The target was a DUF4124 domain-containing protein from a Betaproteobacteria bacterium.

Target sequence: MKLALAAALLALALPAQAQMYKCIDATGATRYSDRPAPGCKAVDIRPSPPLSGEVKARDQDFAVQEAELKRRLLEREGAEAKAREAREMEEQRCASLRREETILASGVPVRRYNDKGEAVFMDDAVRDTRRGELAQALRGCR

Starting nanobody, numbered sequentially along its chain: QVQLQESGGGLVQPGGSLRLSCAASGTTFSLFSMGWYRQAPGKERELVASIYPFDITNYAESVEGRFTISRDNVKNTLYLQMNSLKPEDTAMYYCRDYFTNSWGQGTQVTVSS

The two are predicted to dock like this:
């Protein structure tokens, strides 16, 4: 769905202009072609739009540019909101890890469960290992 | 690495109750500090409750007294008991392991008359 919309927008955004080329042959004769070829220069032989049509085309271009600017602003606002949310989540994570470190540093007994599901008290070696892991994880919290 | 999967959400009337579960698998030492978060449509995800070693808990003011976080370390399952539910509690609820920064997929809670 979104990929199809993006592909369609990209296809519509490419100007599919019929480009005219001015080609000069070996006799010096000039020819115009709608195909690029060696020895041809791209030229614009389409008439310039009338002044009134120029005003309407300019107004349409301004409306398209305004819509594009508004879309880009909304995208930027969305990205900024996501970045703020990510920072808040990381702050909450860091605060929670600090609270766990404070609990482990207090020395009070902490229960954990072994691979068999049995409750055992965390011995000092396991406590110190976990505190080392927390210290590493907390380094990213500055 | 830890894998988290929430369940227990659903549709409930105001004043009703639901119990959410978050089953954890993988590395077990990362399950000491965990939390529940929620995200309502069009809003940012917010903290609901956290649990730490010794089952020390913390709650958002909006849910304190109504919600209870707990866990069963034998089953590696985190719970959120939600009582006296209000329409403003309608949201997708997620569990999180703080150490690994892992999230579950979420479970929907809808409170409507």
């Amino acid at each position: 769905m979104k990929l199809a919309l993006a592909a369609a927008l990209l296809a519509l955004a490419l100007p599919a202009q019929a480009q005219m080329y001015k080609c000069i042959d070996a006799t010096g004769a000039t020819r115009y072609s709608d195909r690029p070829a060696p020895g041809c220069k791209a030229v614009d032989i389409r008439p310039s739009p009338p002044l009134s049509g120029e005003v309407k085309a300019r107004d349409q271009d301004f409306a398209v540019q305004e819509a594009e600017l508004k879309r880009r602003l909304l995208e930027r606002e969305g990205a900024e909101a996501k970045a703020r949310e990510a920072r808040e989540m990381e702050e909450q994570r860091c605060a929670s890890l600090r609270r766990e470190e404070t609990i482990l540093a207090s020395g009070v007994p902490v229960r954990r469960y072994n691979d068999k599901g049995e409750a055992v008290f965390m011995d000092d070696a396991v406590r110190d290992t976990r505190r080392g892991e927390l210290a590493q994880a907390l380094r990213g919290c500055r | 690495q830890v894998q988290l999967q929430e369940s227990g959400g659903g549709l409930v009337q105001p004043g009703g109750s639901l119990r959410l579960s978050c089953a954890a698998s993988g590395t077990t030492f990362s399950l000491f500090s965990m939390g529940w978060y929620r995200q309502a449509p069009g809003k940012e995800r917010e903290l609901v409750a956290s649990i730490y070693p010794f089952d020390i808990t913390n709650y958002a003011e909006s849910v304190e007294g109504r919600f209870t976080i707990s866990r069963d370390n034998v089953k590696n399952t985190l719970y959120l008991q939600m009582n006296s539910l209000k329409p403003e509690d309608t949201a997708m609820y997620y569990c999180r392991d703080y150490f690994t920064n892992s999230w579950g997929q979420g479970t929907q809670v809808t409170v409507s008359s």

All structures and outcomes described here were predicted by computation, and none was measured.

## Design 1: position 33

With S to T at position 33, in the binder's CDR1, the modelled interface deteriorated. The serine had hydrogen-bonded to target E100. Threonine keeps a hydroxyl and adds a methyl, but the variant could not be placed reliably, so the cause was unclear. The starting nanobody remained the working design.

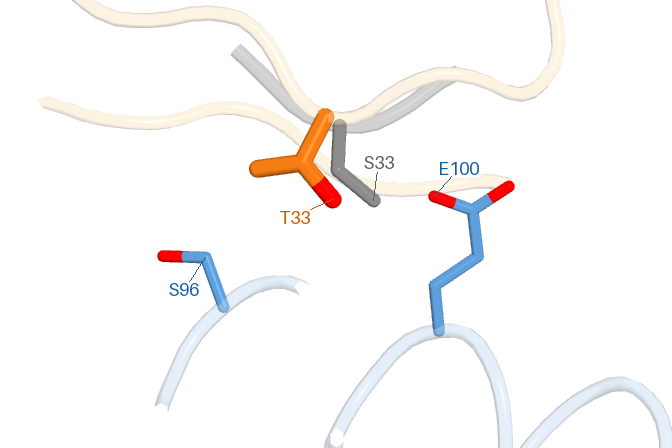
S to T at binder position 33, with the old side chain gray, the new one orange, and target S96 and E100 blue. Here and below, any dashes link polar atoms that lie close in one sampled model; the text follows the consensus of the predictions, so the two can differ.

## Design 2: position 52

Y to A at position 52, in CDR2, left predicted binding about the same. The tyrosine had hydrogen-bonded to target S96 and lain against S96, R99 and I103, whereas alanine only grazed R99. The ring apparently contributed less than its contacts suggested. The substitution was not kept.

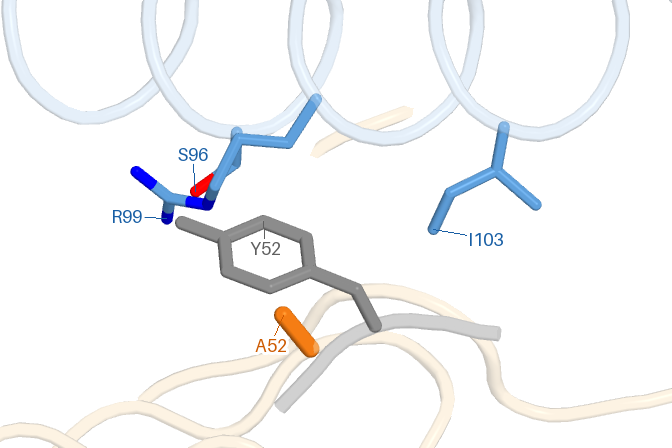
Y to A at binder position 52, with target S96, R99 and I103.

## Design 3: position 32

F to L at position 32, in CDR1, was predicted to diminish binding. The phenylalanine had rested against target E100, M122 and R130, and the leucine variant had no dependable pose. A broad ring may cover methionine and the carbon stretches of charged side chains better than leucine can. Binder F32 stayed.

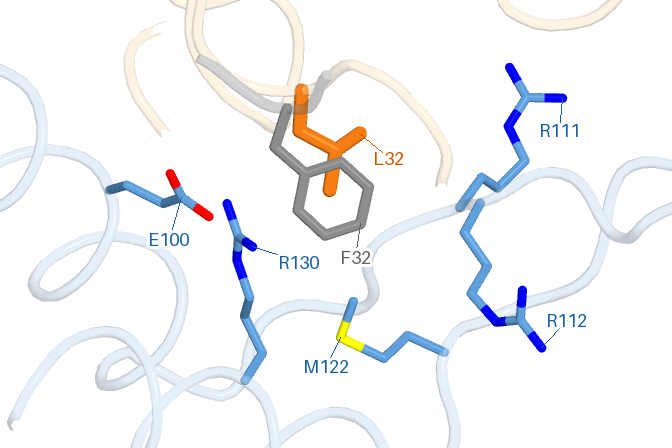
F to L at binder position 32, with target E100, M122 and R130.

## Design 4: position 98

After Y to L at position 98, in CDR3, the modelled interface deteriorated sharply. The tyrosine had packed against target R93 and S96 while its backbone hydrogen-bonded to R93. Leucine offers the same backbone, yet its placement was uncertain, suggesting that the aromatic side chain helped seat the loop on the target helix. Tyrosine was retained.

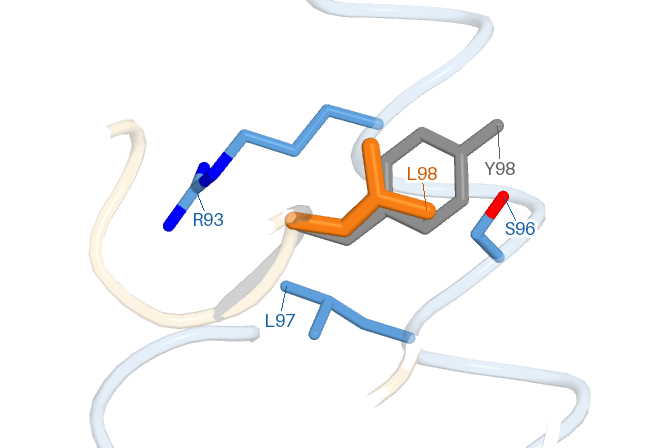
Y to L at binder position 98, with target R93, S96 and L97.

## Design 5: position 29

Substituting F to K at position 29, in CDR1, diminished predicted binding. The phenylalanine had made no consistent target contact and the variant gave no trustworthy pose, so contacts did not explain the loss. The ring may have supported the loop's own fold, and it was kept.

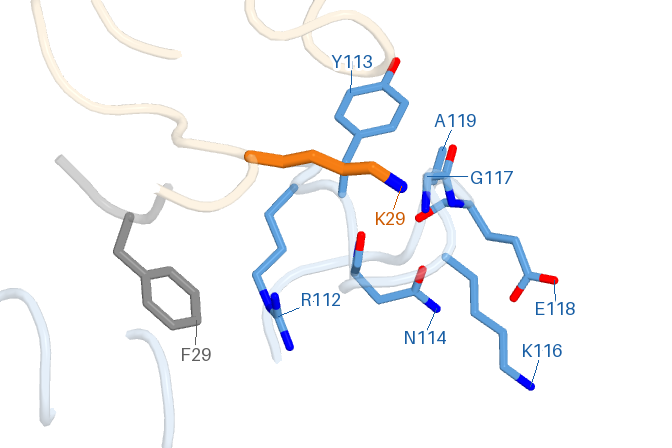
F to K at binder position 29, with target R112, Y113 and N114.

## Design 6: position 56

I to F at position 56, in CDR2, caused the modelled interface to deteriorate. The isoleucine had leaned on target I103. A larger, rigid ring may have fitted poorly there, although no reliable pose was available to confirm this. The working design was unchanged.

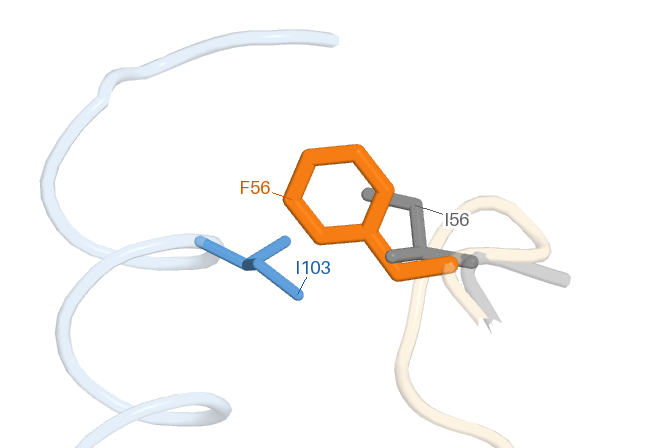
I to F at binder position 56, with target I103.

## Design 7: positions 30, 54, 56 and 96

This design combined S to F at position 30, F to L at position 54, I to N at position 56 and R to V at position 96. The modelled interface improved, and all four entered the working design.

Binder S30 had brushed target R130, while F30 found no steady partner. Binder L54 kept the ring's contacts with target I103, V108 and V110 but lost P109. Position 56 traded packing against target I103 for a hydrogen bond to R99.

In CDR3, binder R96 had hydrogen-bonded to the backbone of target M89, but had also pressed against the similarly positive target R93. Valine made no lasting contact and plausibly relieved that repulsion. Elsewhere, binder Y37 lost its hydrogen bond to target Q92. This design alone could not apportion the credit.

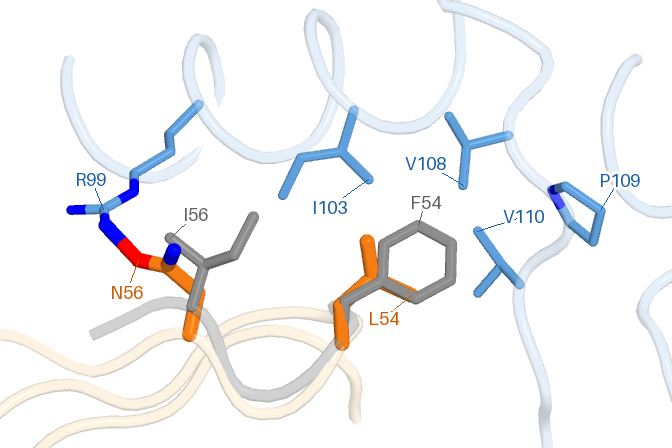
F to L at binder position 54 and I to N at position 56, with target R99, I103, V108, P109 and V110.

## Design 8: position 99

F to I at position 99, in CDR3, was predicted to boost binding and was carried forward. Both residues made a backbone hydrogen bond to target R93 and nestled against L97, R130, E133 and L134. Binder F29 lost a contact it had by then acquired with target R112. The contacts did not explain the gain, though isoleucine may have matched the shape of this partly hydrophobic patch better.

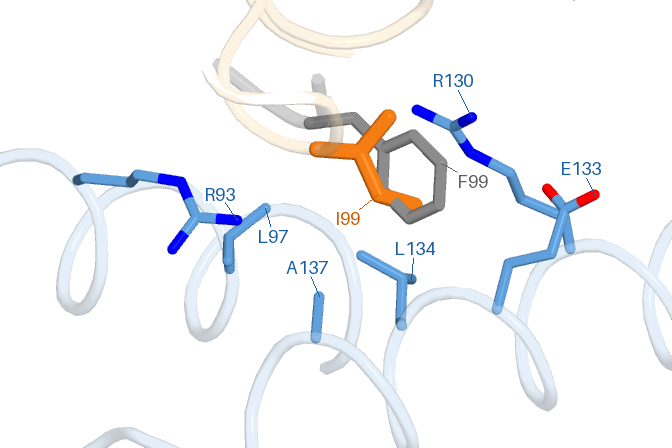
F to I at binder position 99, with target R93, L97, R130, E133 and L134.

## Design 9: position 96

With V to R at position 96, restoring the starting residue, the modelled interface deteriorated severely. Where valine had made no steady contact, arginine again put positive charge near target R93, and binder R45 lost its packing against target M89. This isolated reversal suggested that removing the repulsion had contributed to design 7. Valine stayed.

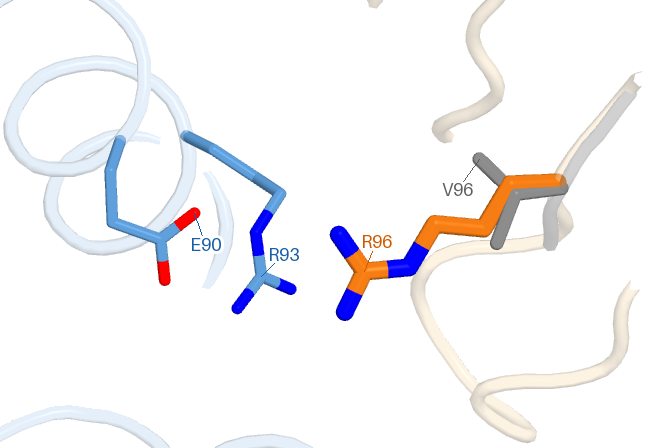
V to R at binder position 96, with target E90 and R93.

## Design 10: position 33

S to T at position 33, repeated on the current working design, made little difference to predicted binding. Threonine preserved the hydrogen bond to target E100 and added packing against it. Binder Y37 regained its hydrogen bond and packing with target Q92, and binder Y98 reached target L97, without net benefit. The contrast with design 1 suggested that tolerance of threonine depended on the surrounding sequence. Serine was retained.

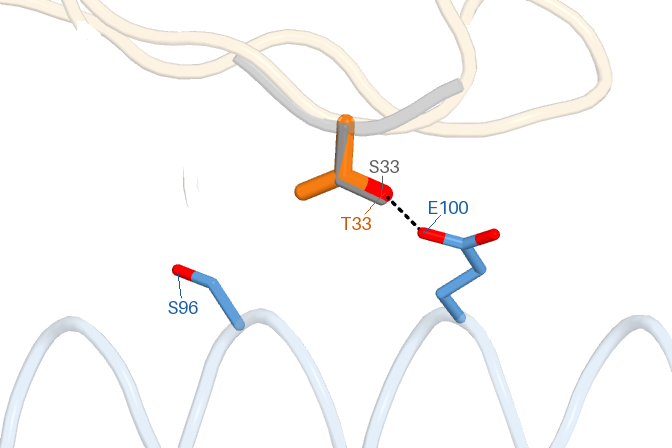
S to T at binder position 33, with target S96 and E100.

## Design 11: position 30

Reverting F to S at position 30 left the modelled interface essentially level. Either residue only skimmed target R130, and binder Y37 recovered its hydrogen bond to target Q92. Phenylalanine therefore seemed to have added little in design 7, although it remained in the working design.

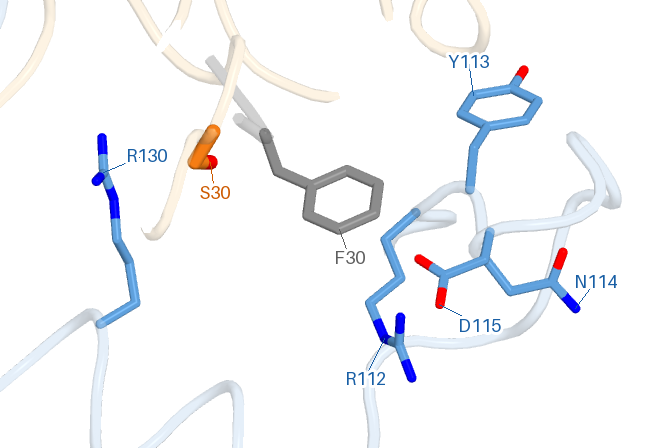
F to S at binder position 30, with target R112, Y113 and R130.

## Design 12: position 52

Y to D at position 52 improved the modelled interface and was adopted. Aspartate gave up the tyrosine's hydrogen bond and packing with target S96, and lay against R99 and I103. Binder Y37 regained its hydrogen bond and packing with target Q92, while binder N73 shifted from target Y113 to R112. Since alanine had been neutral in the starting nanobody, negative charge near target R99 was a plausible benefit, though no salt bridge appeared.

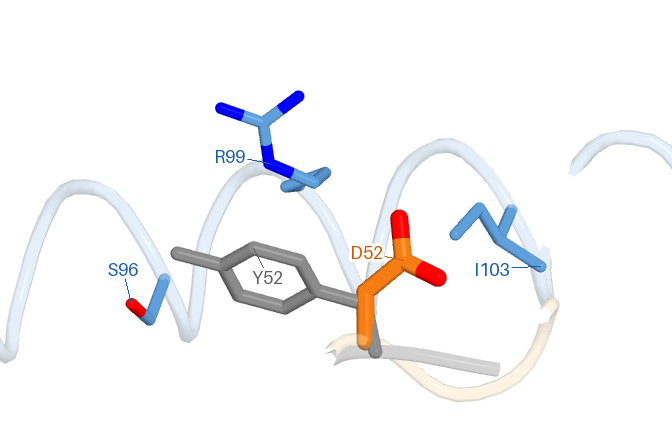
Y to D at binder position 52, with target S96, R99 and I103.

## Design 13: positions 33, 54, 98 and 99

Together, S to G at position 33, L to D at position 54, Y to K at position 98 and I to L at position 99 were predicted to diminish binding greatly. No credible pose emerged, and none was kept. In the earlier arrangement, glycine would remove the hydroxyl facing target E100, aspartate would meet hydrophobic target I103 and V108, and lysine would approach positive target R93. Their effects could not be separated from each other or from the leucine's.

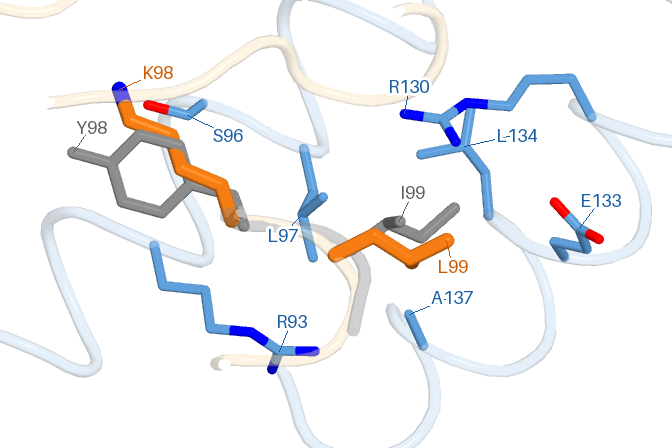
I to L at binder position 99 and Y to K at position 98, with target R93, S96, L97 and L134.

## Design 14: position 33

On substituting S to D at position 33, the modelled interface deteriorated markedly, and the binder could not be positioned with confidence. Serine had hydrogen-bonded to target E100, whereas aspartate would probably set two negative charges side by side. The working design kept serine.

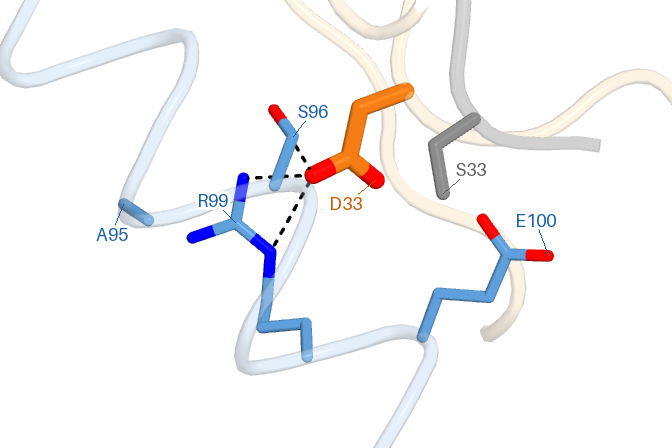
S to D at binder position 33, with target S96, R99 and E100.

## Design 15: positions 33, 54, 98 and 99

S to N at position 33, L to R at position 54, Y to S at position 98 and I to S at position 99 jointly diminished predicted binding by a wide margin. The pose was unresolved, and the set was discarded. The serines probably sacrificed packing around target R93, L97 and L134, arginine brought charge toward target I103 and V108, and asparagine may have disturbed the bond to target E100. No single substitution could be blamed.

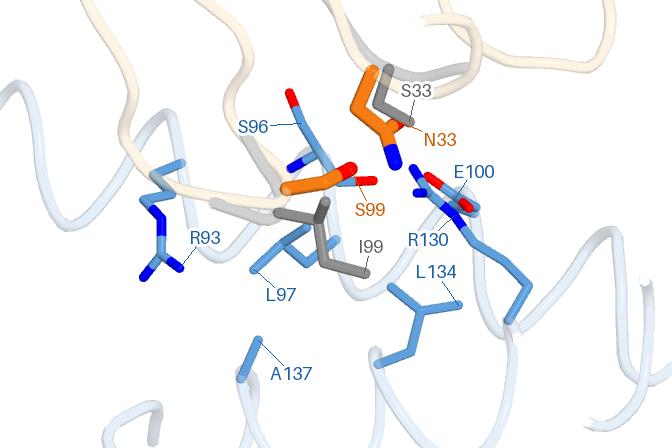
I to S at binder position 99 and S to N at position 33, with target L97, E100, R130 and L134.

## What the predictions favored

Design 12 was the best overall, with a modelled interface far better than the starting one. Its new residues were F30, D52, L54, N56, V96 and I99.

Final sequence: QVQLQESGGGLVQPGGSLRLSCAASGTTFFLFSMGWYRQAPGKERELVASIDPLDNTNYAESVEGRFTISRDNVKNTLYLQMNSLKPEDTAMYYCVDYITNSWGQGTQVTVSS

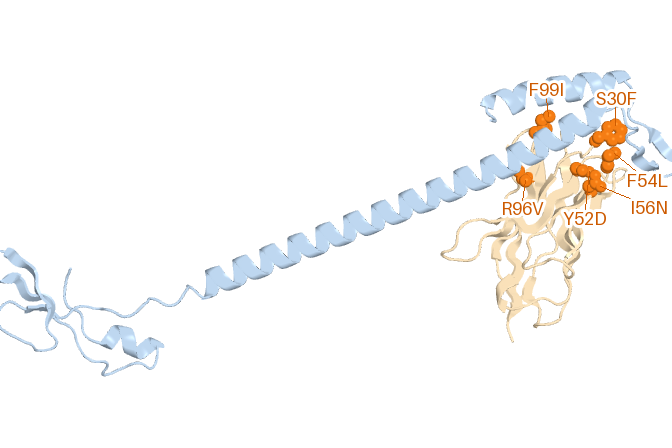
The whole final complex, with the target pale blue, the binder pale orange and side chains that differ from the start as orange spheres.

In CDR3, the predictions favored aromatic Y98 against target R93 and S96, branched hydrophobic I99 against target L97 and L134, and uncharged valine at position 96. In CDR1, they favored aromatic F32 against target E100, M122 and R130, with a small hydroxyl side chain at position 33 for target E100.

In CDR2, aspartate was preferred at position 52, near target R99. Binder P53 and hydrophobic L54 covered target I103, although L54 and N56 were never tested alone. Framework residues also carried the modelled interface but were never varied: binder Y37, R45 and W103 lay against target M89, and binder E44 formed a salt bridge with target R84.

The predictions argued most strongly against arginine at binder position 96, near target R93, aspartate at position 33, facing target E100, and leucine in place of binder Y98. They also disfavored leucine at binder position 32, lysine at 29 and phenylalanine at 56.